# Mutating a minibinder against a cupin domain protein

## The starting design

The starting design is a 67-residue minibinder that lays one of its strands alongside a strand of the target, an (S)-ureidoglycine aminohydrolase cupin domain-containing protein from Petrosaviidae. All structures and binding effects here are computed and would need experiments to confirm them.

Target sequence: MASPMVATPVQLRTSTGRLSFSSSSPPSAAPRRRFAAVRASAEAMATEKLGIRVERNPPESRLSELGVRQWPKWGCEKSKFPWTYSAKETCYLLQGKVKVYPEGHGEEFVEIAAGDLVVFPKGMSCTWDVAEAVDKHYNFE

Starting binder sequence: QQKKFIKLKKPYKFKFKNSNGEEIEVIAVEYDEERGMLTYELPDGSQRIIPSENIKDKMEEIKKLLQ

Modelled complex:
Amino acid sequence: MASPMVATPVQLRTSTGRLSFSSSSPPSAAPRRRFAAVRASAEAMATEKLGIRVERNPPESRLSELGVRQWPKWGCEKSKFPWTYSAKETCYLLQGKVKVYPEGHGEEFVEIAAGDLVVFPKGMSCTWDVAEAVDKHYNFE
Amino acid sequence: QQKKFIKLKKPYKFKFKNSNGEEIEVIAVEYDEERGMLTYELPDGSQRIIPSENIKDKMEEIKKLLQ
Repeated sequence: MASPMVATPVQLRTSTGRLSFSSSSPPSAAPRRRFAAVRASAEAMATEKLGIRVERNPPESRLSELGVRQWPKWGCEKSKFPWTYSAKETCYLLQGKVKVYPEGHGEEFVEIAAGDLVVFPKGMSCTWDVAEAVDKHYNFE
Repeated sequence: QQKKFIKLKKPYKFKFKNSNGEEIEVIAVEYDEERGMLTYELPDGSQRIIPSENIKDKMEEIKKLLQ
């Protein structure tokens, strides 16, 4: 029995809570490793725009490594709504097409669609403009 | 703090035409007043949201169940 609504964010930035300063310090200098080289290659196929990381059409082995298909599912109808990420969210879109407009960036957006593995940073406020109904797996940190 | 969600006092089953043009039967679960978004549950137990304005004809009954 799944209880999808029980996962309440520890802290929620409400629609009134506008965190203009979502800057994070870069991680400490990463040690060189073979895993670093492999992950750098996979990350070279990913893009980051407006703080949102998008890996398009990652292979099934990548999804299996992360456990994506075991994450809970969520979705939404065609719609337009504000959202604030009170925790870092990684999600994988099974269906959908969405323009995500981060607050503070005017008309700039990141488009995400079916087959995308997407990471939203903790503290981001945005507007989702959903052109095609969404079905996704998601995981919070 | 989480978004303001108001749970329905009891499940409310309803049919509507979804974004894909399919008529589906679902269960209303809770309502987010700030966004005007209703959460509903599919037969597989997963949850989705829809703007209340897209189901205006159902909202009178749903609102009775919020109280």

On the binder's fourth strand, Gln47 and Ile49 form backbone hydrogen bonds with target Gly75, and Ile49 also pairs with target Glu77. Binder Phe16, Ser19, Tyr40, Arg48 and Ile50 gather around that loop glutamate. Nearby, binder Met37, Arg35 and Lys3 cover the target's Phe81, Pro82 and Trp83.

Each step mutates the reference, meaning the best design so far, and is compared with it.

## Step 1: R48E

Binder Arg48, on the fourth strand, becomes glutamate. The arginine lies against target Gly75 and Cys76, hydrogen-bonds to the backbones of Cys76 and Val134, and forms a salt bridge with Glu77. The mutation is predicted to weaken binding greatly, and no reliable bound arrangement emerges. Glutamate cannot donate those hydrogen bonds and is probably repelled by target Glu77 and Asp135.

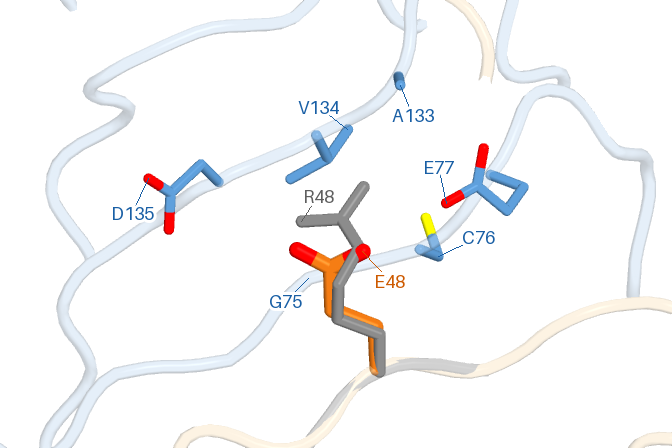
R48E laid onto the reference pose, with the old side chain gray, the new one orange and target residues, including Glu77 and Asp135, blue. Throughout, dashed lines are the polar contacts of just the one model drawn; the text follows the consensus of the predictions, so the two can differ.

## Step 2: R48D

Aspartate replaces the same arginine, the salt-bridge partner of target Glu77. This is predicted to be very harmful, so Arg48 stays. The binder again finds no convincing placement, suggesting that an acid of either length suits this acidic patch poorly.

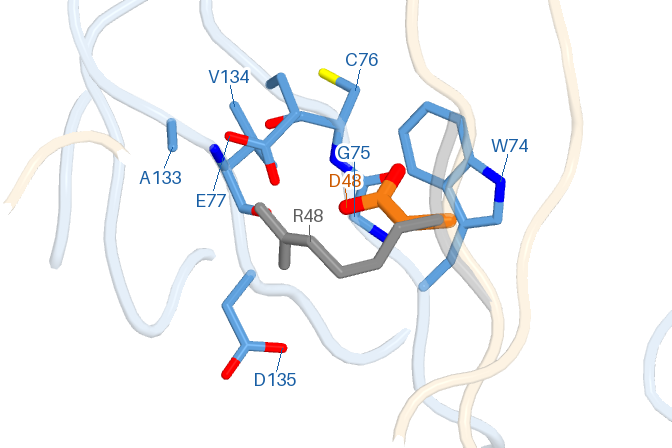
R48D laid onto the reference pose, beside target Cys76, Glu77 and Asp135.

## Step 3: Q1M

Gln1, at the binder's N-terminus, has no lasting target contact and becomes methionine. The change is predicted to be harmless but brings no gain, and it is not kept. Methionine also stays unengaged, which likely explains the indifference.

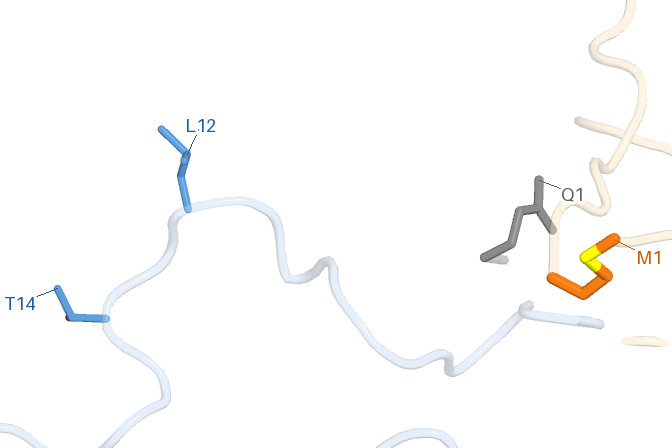
Q1M with target Leu12 and Thr14.

## Step 4: V29L

Leucine replaces Val29, a residue of the binder's second strand without a stable target contact. Binding is predicted to weaken sharply, and valine remains. Leucine does not engage the target either, but the binder changes position. The contacts offer no explanation; the larger side chain may disturb the binder's own packing.

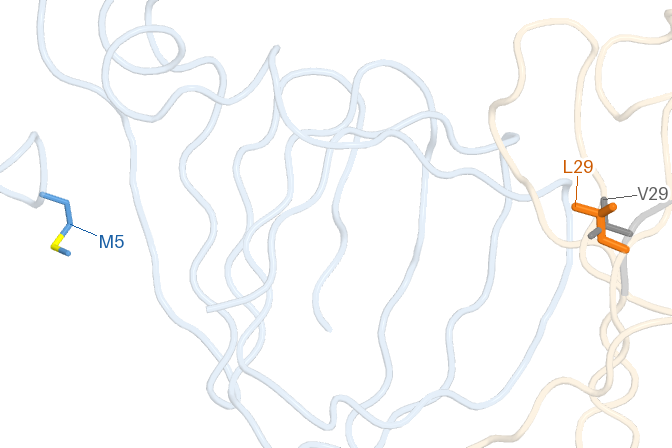
V29L with target Met5.

## Step 5: M37W

Met37, on the binder's third strand, rests against target Phe81 and is changed to tryptophan. The mutation is predicted to be very harmful and is dropped. No dependable complex forms in the model, perhaps because a rigid indole cannot fit where flexible methionine does.

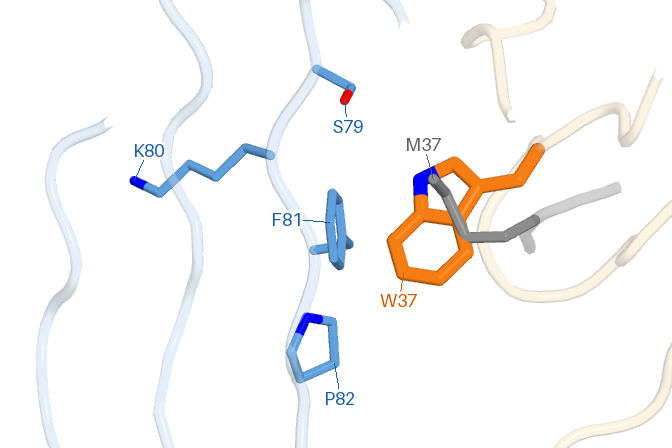
M37W with target Ser79, Lys80, Phe81 and Pro82.

## Step 6: M37F

Phenylalanine now takes the place of binder Met37 against target Phe81. It too is predicted to weaken binding greatly, so methionine stays. The ring touches target Ser79 and Phe81, but the binder moves: its Arg35 loses both packing and a hydrogen bond at target Pro82, and its Arg48 no longer packs against Cys76. Both aromatics seem too bulky or stiff for this spot.

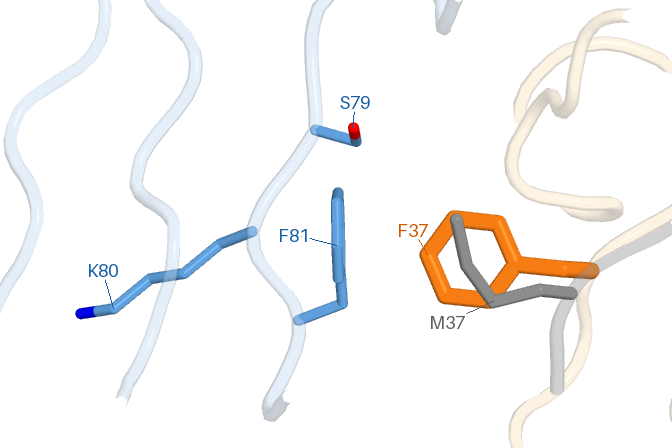
M37F with target Ser79, Lys80 and Phe81.

## Step 7: Q47S

Binder Gln47, whose backbone pairs with target Gly75, becomes serine. The prediction is a large weakening of binding, and the reference stands. The backbone bond survives, so the contacts do not account for the loss. A longer side chain may help support the fourth strand.

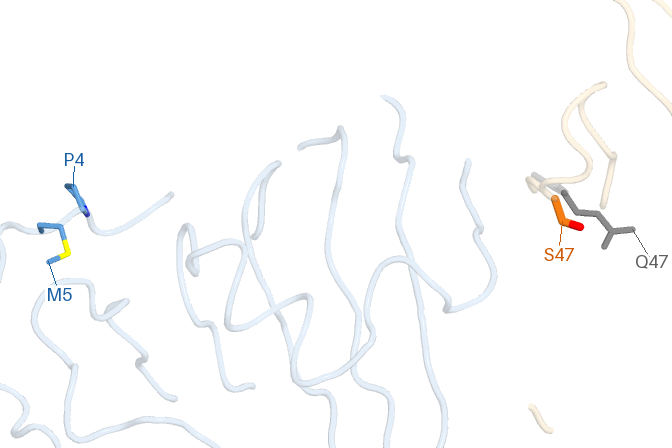
Q47S with target Pro4 and Met5.

## Step 8: S19T/N20R/G45Q

Binder loop residues Ser19 and Asn20 become threonine and arginine, and fourth-strand Gly45 becomes glutamine. Ser19 hydrogen-bonds to target Glu77 through both backbone and side chain, and it touches Lys78 and bonds to its backbone. Asn20 only grazes target Gln95 and Ala133, while Gly45 has no regular partner.

The combination is predicted to be harmful and is not kept. In a shifted pose, Thr19 keeps the side-chain bond to Glu77 and the Lys78 packing but loses the bonds involving backbone. Arg20 and Gln45 add no contacts, though binder Arg48 gains a salt bridge with target Asp135. The lost bonds are a plausible cause, but no single mutation can be blamed.

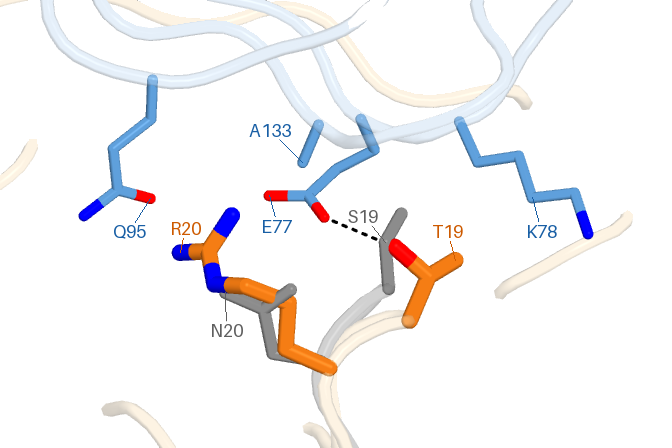
S19T and N20R with target Glu77, Lys78, Gln95 and Ala133.

## Step 9: Q1L

The binder's unengaged Gln1 becomes leucine. Predicted binding is essentially unchanged, and glutamine stays. Like methionine, leucine finds no steady partner, so a hydrophobic side chain here seems to matter little.

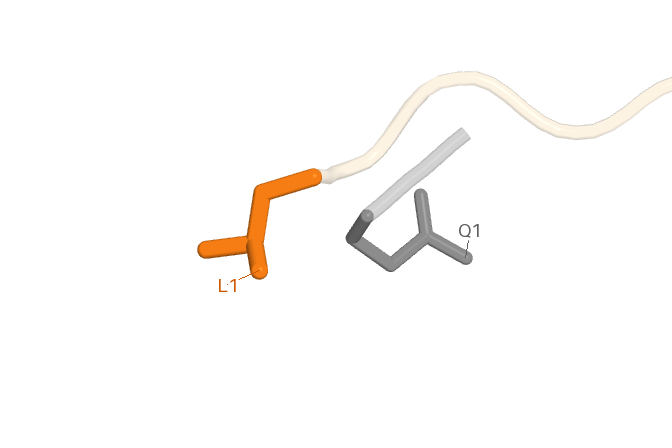
Q1L, with the reference binder laid onto the new pose.

## Step 10: I49K

Lysine replaces binder Ile49, which nestles against target Trp74, Cys76 and Phe81 while its backbone pairs with Gly75 and Glu77. The mutation is predicted to weaken binding severely and is discarded. The binder has no trustworthy pose, probably because a charge is costly to bury in this hydrophobic patch.

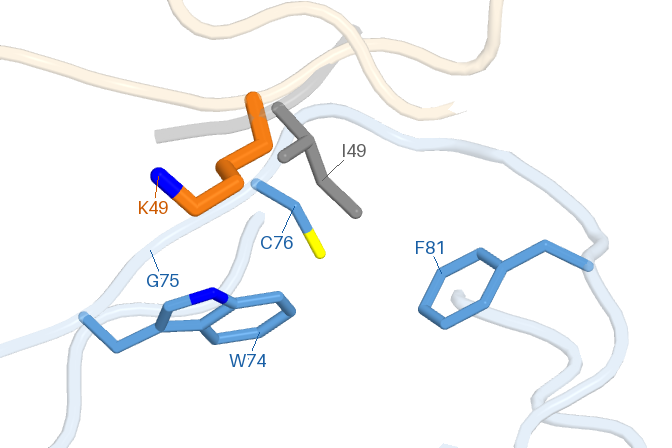
I49K with target Trp74, Gly75, Cys76 and Phe81.

## Step 11: R48W

Binder Arg48, with its salt bridge to target Glu77 and hydrogen bonds to Cys76 and Val134, becomes tryptophan. This is predicted to strengthen binding, and the variant becomes the reference. Trp48 gives up those polar links and spreads across target Gly75, Cys76, Glu77, Ala133 and Asp135, while binder Ser19 gains packing against Glu77. Broad coverage by a flat, neutral ring apparently outweighs the loss. The site thus seems to reject a negative charge without requiring a positive one.

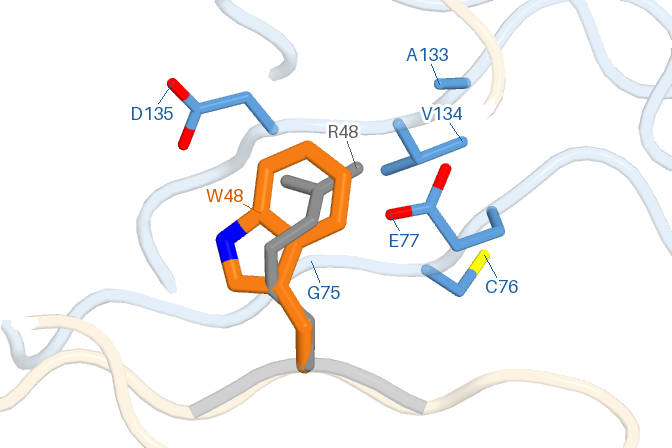
R48W with target Gly75 to Glu77 and Ala133 to Asp135.

## Step 12: T39L

Thr39, on the binder's third strand, makes no persistent target contact and is changed to leucine. The change is predicted to be very harmful, so threonine remains. Leu39 gains no contact and the binder shifts. The cause is unclear from the interface and may lie within the binder's sheet, where β-branched threonine is generally well suited.

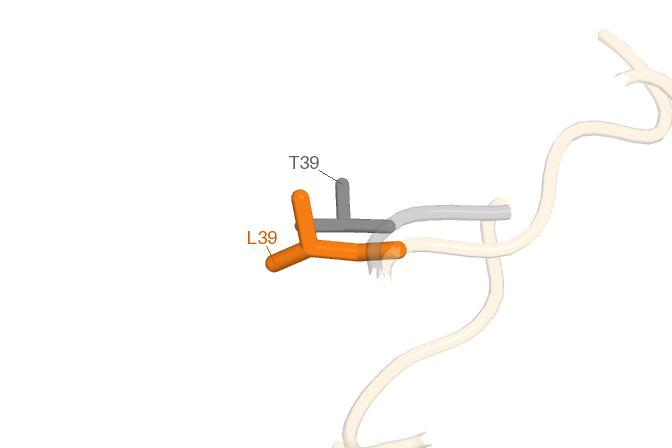
T39L in close-up.

## Step 13: Q47H/I50V/S52A

On the binder's fourth strand, Gln47, paired with target Gly75, becomes histidine, and Ile50, against target Glu77, becomes valine. Binder loop residue Ser52, without a steady contact, becomes alanine. Together they are predicted to be helpful, and all join R48W in the reference.

The pose adjusts, yet His47 and Val50 keep the same partners and Ala52 stays free. The contacts do not reveal the source of the gain, and the credit belongs to the set.

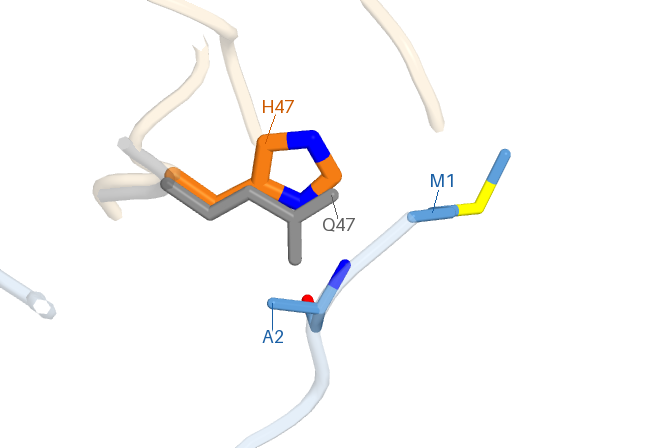
Q47H with target Met1 and Ala2.

## Step 14: I49L

Binder Ile49, seated on target Trp74, Cys76 and Phe81, becomes leucine. The swap is predicted to be harmless, with no advantage, so isoleucine stays. Leucine preserves that packing and the backbone pairing. As the binder resettles, its Met37 gains contact with target Phe81, while its Ser19 and Trp48 lose packing against Glu77 and Ala133, respectively. Set beside lysine, this suggests that hydrophobicity matters more here than exact branching.

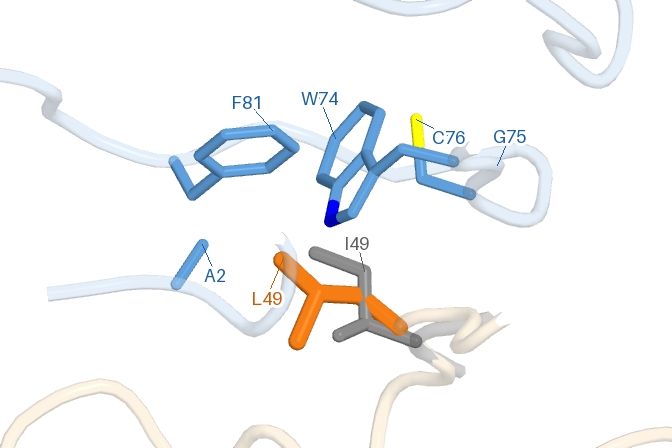
I49L with target Trp74, Cys76 and Phe81.

## Step 15: K4G

Glycine replaces Lys4, which sits in the binder's N-terminal loop with no sustained target contact. Binding is predicted to strengthen, and the mutation is carried forward. Gly4 itself stays unengaged, but the pose changes: binder Gln2 and Phe5 settle against target Trp83, and Gln2 hydrogen-bonds to the backbone of target Thr84. Binder Ser19 loses its packing against Glu77. Glycine's flexibility probably lets its neighbours reach the target.

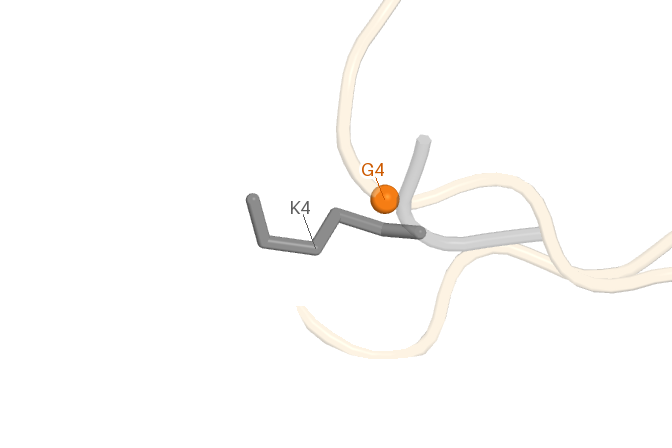
K4G in close-up.

## Step 16: P51T

Pro51, at the end of the binder's fourth strand, touches target Ser79 and becomes threonine. The mutation is predicted to weaken binding and is not kept. Thr51 still touches Ser79, and binder Ile49 now reaches target Trp83. However, binder Phe5 leaves Trp83, and Trp48 loses target Ala133 and Val134. Proline's rigidity may hold the geometry that supports these contacts.

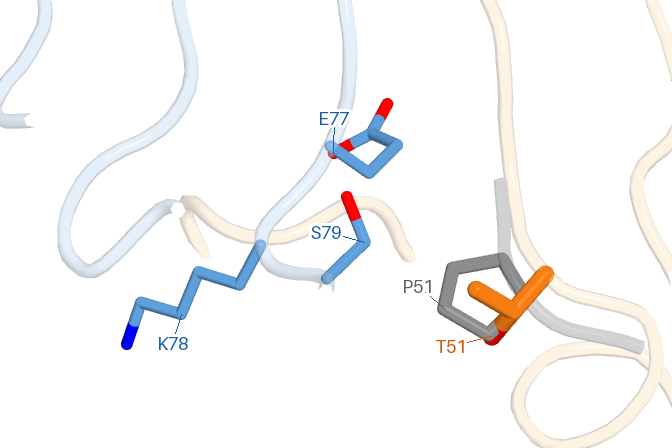
P51T with target Glu77, Lys78 and Ser79.

## The resulting design: K4G/Q47H/R48W/I50V/S52A

The best design overall is the reference from step 15, which is predicted to bind far more strongly than the starting design, with a confidently modelled interface.

Final binder sequence: QQKGFIKLKKPYKFKFKNSNGEEIEVIAVEYDEERGMLTYELPDGSHWIVPAENIKDKMEEIKKLLQ

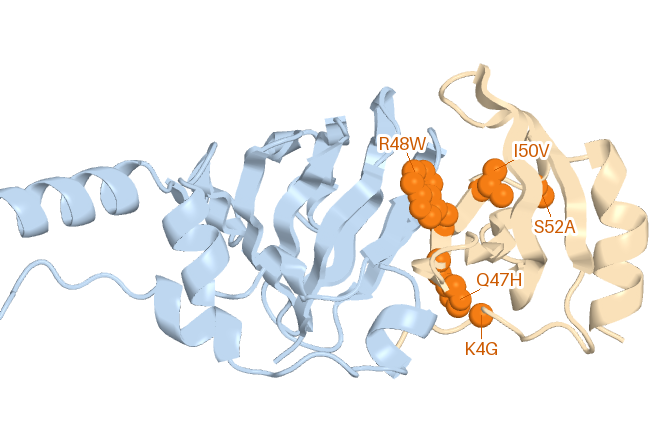
The whole final complex, with the target pale blue, the binder pale orange and side chains that differ from the start as orange spheres.

## What this target wants from a binder

The predictions favor a binder strand whose positions 47 and 49 pair with the target backbone at Gly75 and Glu77. Position 48 does best with a broad tryptophan reaching target Ala133 to Asp135. Position 49 calls for an aliphatic side chain, isoleucine or leucine, against target Trp74, Cys76 and Phe81. Glutamine or histidine serves at 47, though histidine appears only alongside other mutations, and proline is preferred to threonine at 51.

Around that strand, the favored design surrounds target Glu77 with hydrogen bonds from binder Ser19 and Tyr40 and packing from Phe16 and Val50. It keeps flexible Met37 on target Phe81 and Arg35 on Pro82, and glycine at 4 appears to let Gln2 and Phe5 reach target Trp83.

The predictions argue against acids at binder position 48, lysine at 49, large aromatics at 37 and serine at 47. They also disfavor leucine at 29 or 39, even though neither position steadily touches the target.